Mutational analysis of a nanobody against UPF0102 protein H0U67_09535

The target was the bacterial UPF0102 protein H0U67_09535: MSGKVLGDRGEEIAARHLEVQGWTILHRNFRVGHREIDLVVRRDEVVAFVEVKTRAGLGYGHPLEAVTRRKRREIQQVASTWLDRHGHPSDLYRFDAIAVLLPAGGPPVVEHVEDAWRVGF

The starting binder was a nanobody, numbered sequentially along its chain: EVQLVESGGGLVQPGGSLTLSCAASGFTGSIYLSAWYRQAPGKKRELVAGILNTGKISYMDSVKGRFTISRDNAKNSVYLQMNSLRAEDTAVYYCATLFISDDFFGYVWGQGTLVTVSS

Predicted starting complex, target first:
Amino acid sequence: MSGKVLGDRGEEIAARHLEVQGWTILHRNFRVGHREIDLVVRRDEVVAFVEVKTRAGLGYGHPLEAVTRRKRREIQQVASTWLDRHGHPSDLYRFDAIAVLLPAGGPPVVEHVEDAWRVGF
Amino acid sequence: EVQLVESGGGLVQPGGSLTLSCAASGFTGSIYLSAWYRQAPGKKRELVAGILNTGKISYMDSVKGRFTISRDNAKNSVYLQMNSLRAEDTAVYYCATLFISDDFFGYVWGQGTLVTVSS
């Protein structure tokens, strides 16, 4: 499975998971130039900018890795543009990460890390 | 590293006015939203007013027309002008700022300043 196909599948799984948990998807793949945020979602007054990380079924560890400094700059720039266009002063904004593990056997495993930059992701 | 310091609280009679100030220091990065929250004893913290870096402003319904939020970017400060104060406005008022940099995406909160509205 190519990285793009794997990533697209992971994002679909993450979006469904968020919807089941009561989140509304505001944007998918919000782009500024070549930079993007995978999902922007709302639940009540909380708006989360979500990065989805997907791994296919090699090994048994969770596929999470820390967001690189370059990726953080890209997320910062895209999120800032989103806030300029769509931001509301009464909302709370947060960065979250979702890990999607696609094991060789069994269903996808989804882990949602809220406020991920504060906890090192 | 980033610190927010509120000032301007105090005791005031109903109908009176106060100006709250919030000064940010020690930051490197961008401020995208500044807000005032308040918390009265036994109640949940609630948003009073917010202002985006675009200038977009929101107020809670009960303070509209009485409170004005403003920002002075040169001083890295946000203000809350509170007029026609009522007993129900009694609370600790907190400044909060959405700060975004390479290393941080989140809110910084001040320690709070007490506003008491009483005869």

No experiments were involved, and all structures and binding outcomes were computational predictions.

The first trial mutated the binder from N to R at position 53 and Y to D at 107. The asparagine had grazed target D84, while the tyrosine had rested on target L92 and Y93. Predicted affinity stayed about the same, so the starting design remained the template, the best design so far. The arginine formed a salt bridge with D84, possibly offsetting lost packing against Y93.

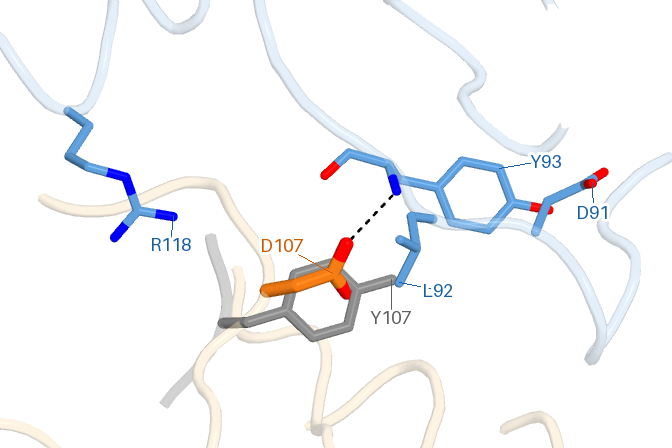
Y to D at binder position 107 near target L92, Y93 and R118, with the old side chain gray, the new one orange and target residues blue. Throughout, dashed lines are the polar contacts of just the one model drawn; the text follows the consensus of the predictions, so the two can differ.

Next came L to Q at position 52 and K to W at 56, both previously against the target's G87–P89 loop. These CDR2 mutations strongly disfavored predicted binding. No reliable pose emerged to explain the loss.

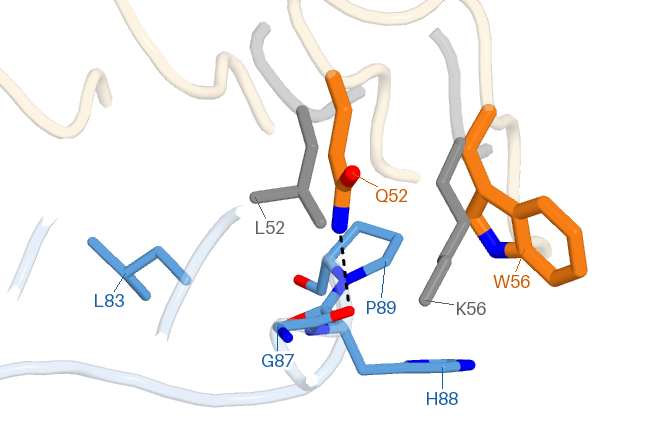
L to Q at position 52 and K to W at 56, beside target G87–P89.

The third trial changed F to H at position 105 and Y to N at 107. The phenylalanine had nestled among target F49, A79, R94, F95 and W117, and the tyrosine against L92 and Y93. The modelled complex was weaker. Histidine lost F49, A79 and R94, and asparagine kept only a hydrogen bond to the Y93 backbone, suggesting that nonpolar packing mattered.

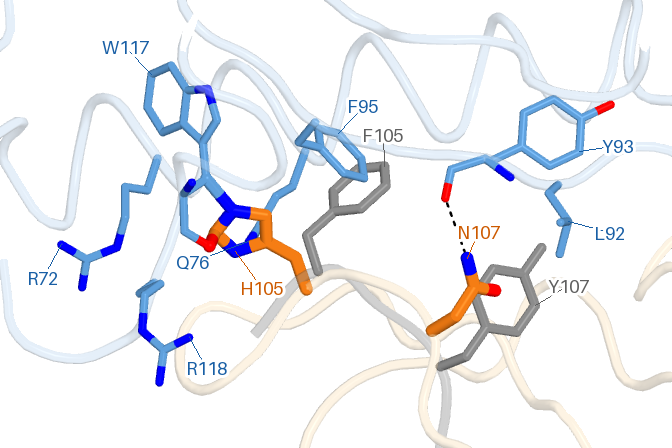
F to H at position 105 and Y to N at 107, near target Y93, F95 and W117.

Y to W at position 32, which touched target S80 and L83, was paired with G to V at 50, which skimmed target P89. Predicted affinity fell sharply. The binder could not be placed reliably, perhaps because the larger residues did not fit.

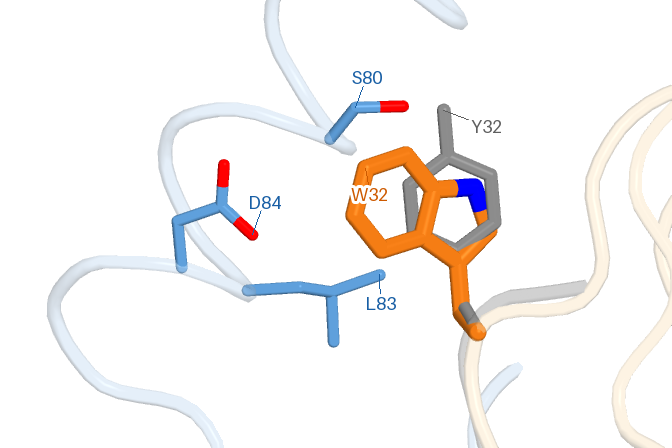
Y to W at position 32, near target S80 and L83.

The fifth trial combined D to P at position 102, beside target R73, with Y to D at 107, over target L92 and Y93. The pair disfavored computed binding. Proline added a backbone hydrogen bond to target R72, but aspartate again gave up packing on Y93, a plausible cost.

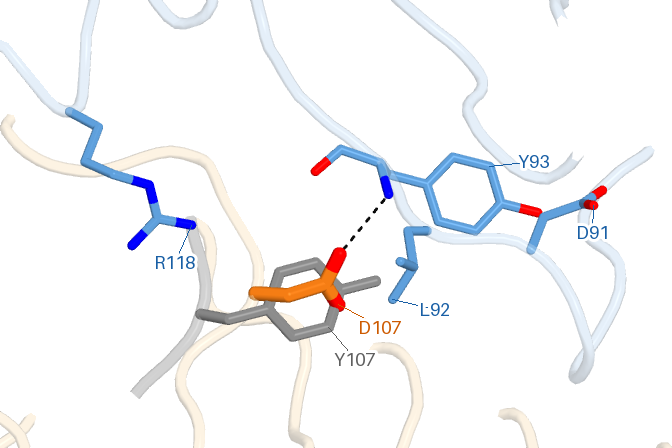
Y to D at position 107, near target L92 and Y93.

N to R at position 53 was then paired with F to V at 104; the old residues had only brushed target D84 and W117, respectively. The modelled complex was tighter, and this design became the template. Arginine paired with D84, valine remained peripheral, and binder D103 gained a salt bridge to target R69. Charge pairing may have helped, although neither mutation was tested alone.

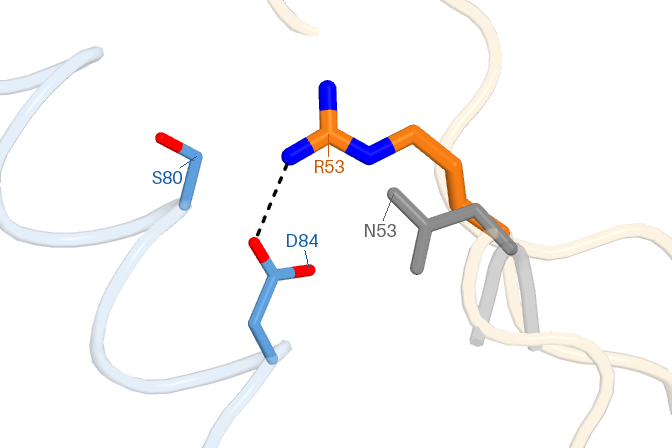
N to R at position 53, near target S80 and D84.

The seventh trial changed L to F at position 52 and K to R at 56, both lying against the target's G87–P89 loop. Predicted affinity dropped steeply. Phenylalanine kept the loop contacts and arginine bonded to the target backbone, but binder Y107 lost its hydrogen bond to target Y93. The bulkier ring may have disturbed the wider fit.

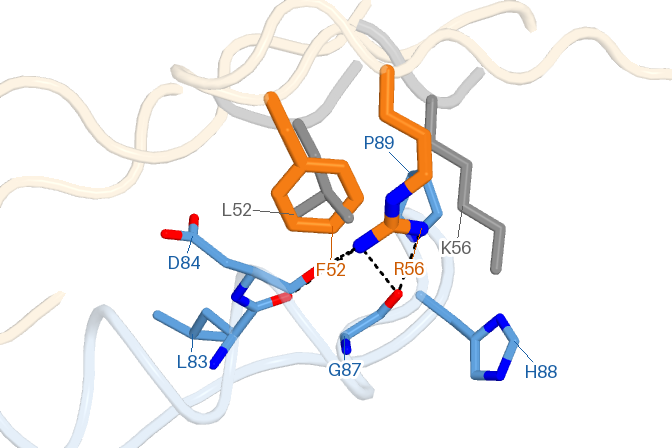
L to F at position 52 and K to R at 56, near target D84 and G87–P89.

Y to L at position 32, against target S80 and L83, next accompanied L to F at 52, against the same loop. Together they strongly disfavored predicted binding. Leucine scarcely reached its neighbors, while phenylalanine extended to target Y93. Its presence in both steep losses implicated the phenylalanine.

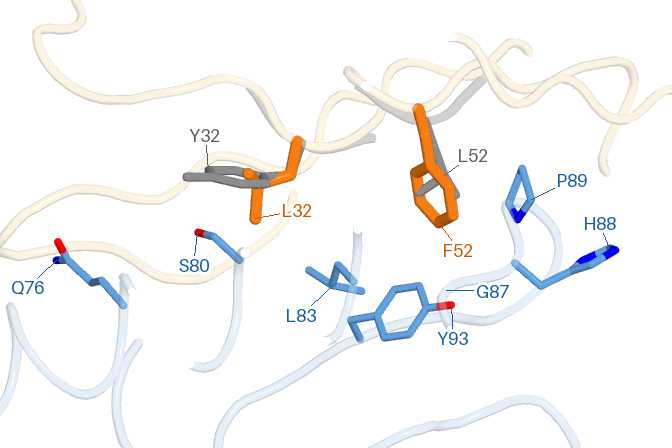
Y to L at position 32 and L to F at 52, near target L83, P89 and Y93.

The ninth trial changed F to Y at position 105, in the hydrophobic patch around target F95, and Y to E at 107, over target L92 and Y93. The predicted complex was far weaker. No dependable pose was found, although added polarity might suit these surfaces poorly.

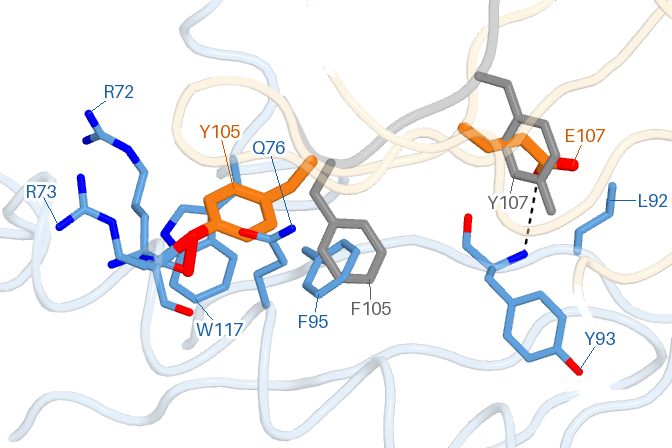
F to Y at position 105 and Y to E at 107, near target Y93 and F95.

K to Y at position 56 and L to Y at 98 replaced residues touching target P89 and Y93, respectively. Predicted affinity went down markedly. Both tyrosines kept those contacts, but the binder shifted, losing its salt bridges to target R69 and its contact with target F49. Accommodating two rings probably displaced it.

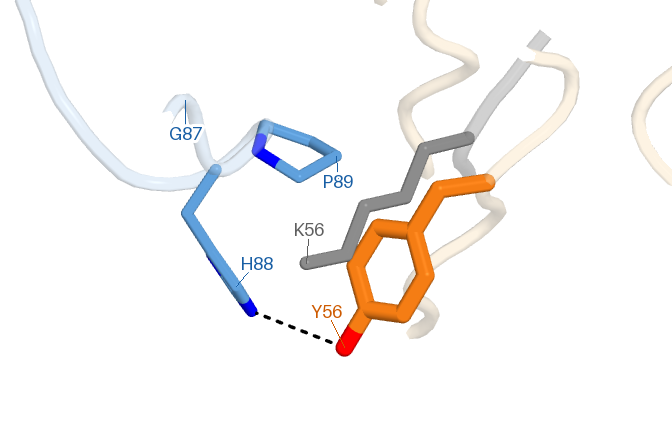
K to Y at position 56, beside target G87–P89.

The eleventh trial changed Y to L at position 32, K to R at 56 and Y to H at 107. On the target, the first had touched S80 and L83, the second P89, and the third L92 and Y93. The mutations favored predicted binding and entered the template. All three kept that packing, while arginine added hydrogen bonds to target G87 and H88, and the histidine backbone one to target R118. This trial alone could not apportion the gain.

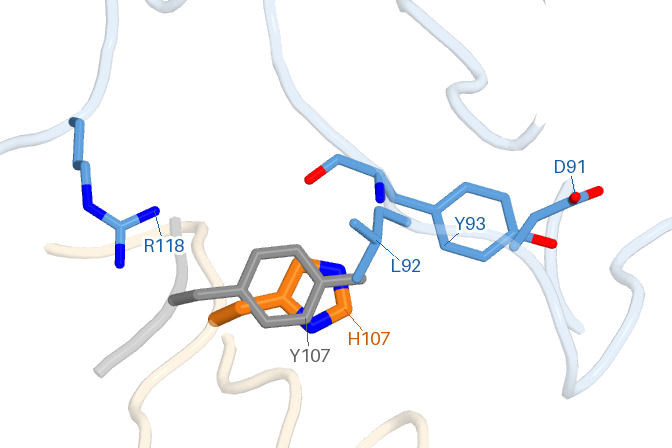
Y to H at position 107, near target L92, Y93 and R118.

R to K at position 56 and H to Y at 107 then reversed two of these mutations, at the target loop and Y93. The modelled complex was about as tight, and the template was kept. Lysine made the same loop contacts, and tyrosine still covered L92 and Y93. By inference, leucine at 32 supplied much of the preceding gain, though its contacts did not show why.

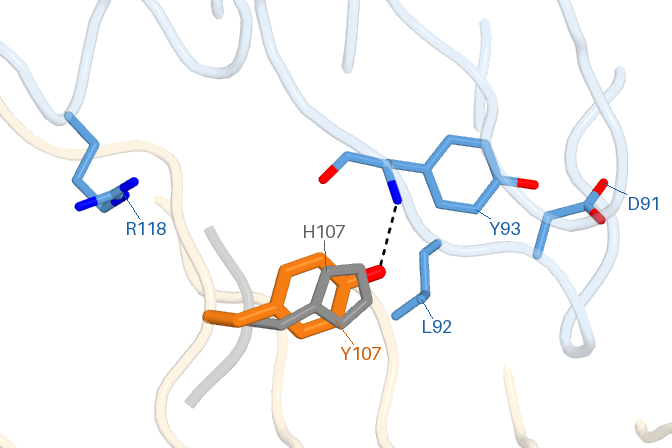
H to Y at position 107, near target L92 and Y93.

The thirteenth trial changed V to F at position 104, now against target F121, and H to D at 107, over target L92 and Y93. Predicted affinity fell greatly. Neither new residue made more than a glancing contact, so CDR3 had probably lost part of its grip.

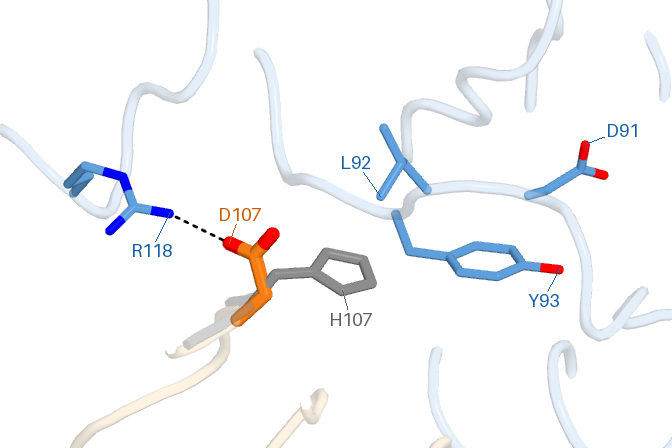
H to D at position 107, near target L92, Y93 and R118.

L to V at position 98, which touched target L83 and Y93, came with D to Y at 102, then salt-bridged to target R73. These mutations disfavored computed binding. The shorter valine hardly reached either partner, and tyrosine lay against target R69 without replacing the charge pair; either loss could have been responsible.

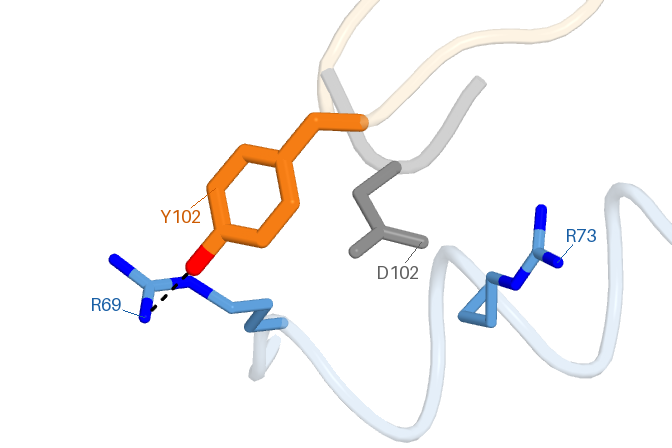
D to Y at position 102, near target R69 and R73.

The fifteenth trial changed R to F at position 53 and T to N at 54, which had met target D84 through a salt bridge and packing, respectively. The modelled complex was tighter and became the template. Phenylalanine covered target L83 and D84, while asparagine hydrogen-bonded to the side chain and backbone of D84. Together with new CDR3 hydrogen bonds, these contacts apparently outweighed the lost charge pairing.

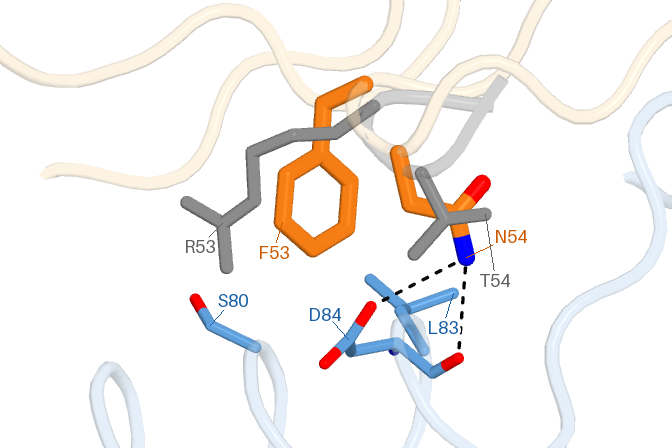
R to F at position 53 and T to N at 54, near target L83 and D84.

F to W at position 105, in the target's hydrophobic patch, was combined with H to I at 107, over target L92 and Y93. Predicted affinity went down. Tryptophan traded target F49, A79 and R94 for R72, I75 and Q76, and isoleucine lost Y93. Hydrophobicity without the matching shape seemed insufficient.

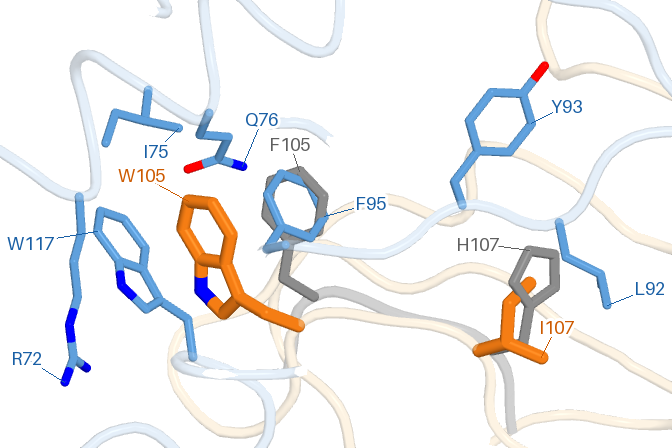
F to W at position 105 and H to I at 107, near target I75, Y93 and F95.

N to D at position 54, which hydrogen-bonded to target D84, was paired with F to I at 105, in the patch around target F95. The pair strongly disfavored predicted binding. Aspartate brought a negative charge close to D84, and isoleucine retained only F95 of the patch, so repulsion probably compounded poorer packing.

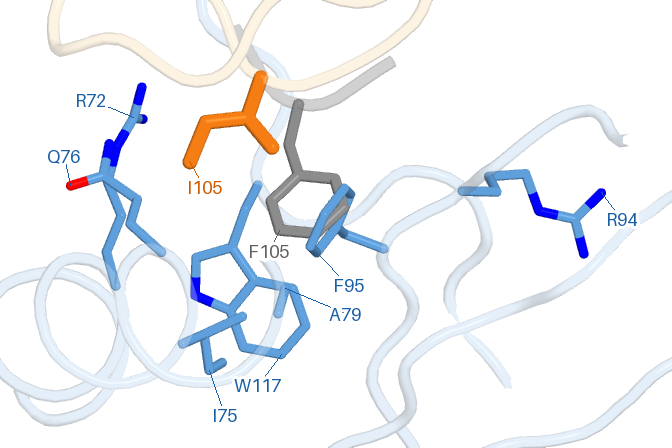
F to I at position 105, near target A79, F95 and W117.

The eighteenth trial changed L to R at position 33, I to L at 100 and F to V at 105. On the target, the first had touched P89 and Y93, the second Q76, and the third the hydrophobic patch. The modelled complex was weaker. Arginine bonded to the backbone of target P89 and D91, and leucine reached target F95, but these gains apparently could not offset valine's loss of F49, A79 and R94.

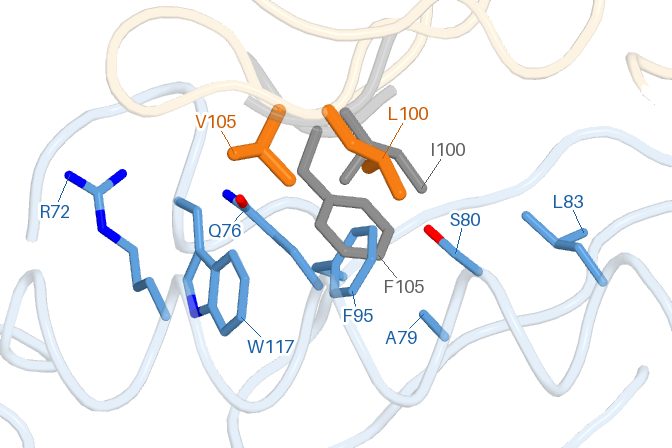
F to V at position 105 and I to L at 100, near target Q76, F95 and W117.

The best design came from the fifteenth trial and carried L32, F53, N54, R56, V104 and H107. It had a confidently modelled interface and far better predicted binding than the start: EVQLVESGGGLVQPGGSLTLSCAASGFTGSILLSAWYRQAPGKKRELVAGILFNGRISYMDSVKGRFTISRDNAKNSVYLQMNSLRAEDTAVYYCATLFISDDVFGHVWGQGTLVTVSS

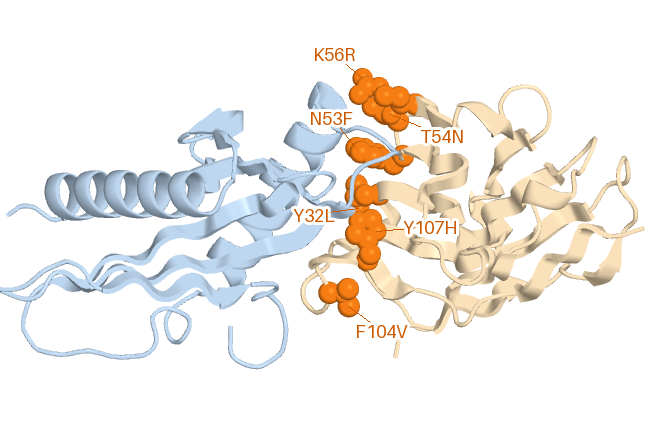
The final complex, with the target pale blue, the binder pale orange and mutated side chains as orange spheres.

Overall, the predictions favored a CDR3 with phenylalanine at 105 in the target's F49, A79, F95 and W117 patch, histidine or tyrosine at 107 over target L92 and Y93, leucine at 98 and aspartate at 102. At the target helix bearing L83 and D84, they favored leucine at binder position 32 and phenylalanine at 53 paired with a hydrogen-bonding asparagine at 54. The target's G87–P89 loop was best matched by leucine at 52 and arginine or lysine at 56. Because mutations were made in groups, the features to avoid were inferred: any replacement of binder F105, aromatic rings at 52 or 56, and acidic residues at 54 or 107.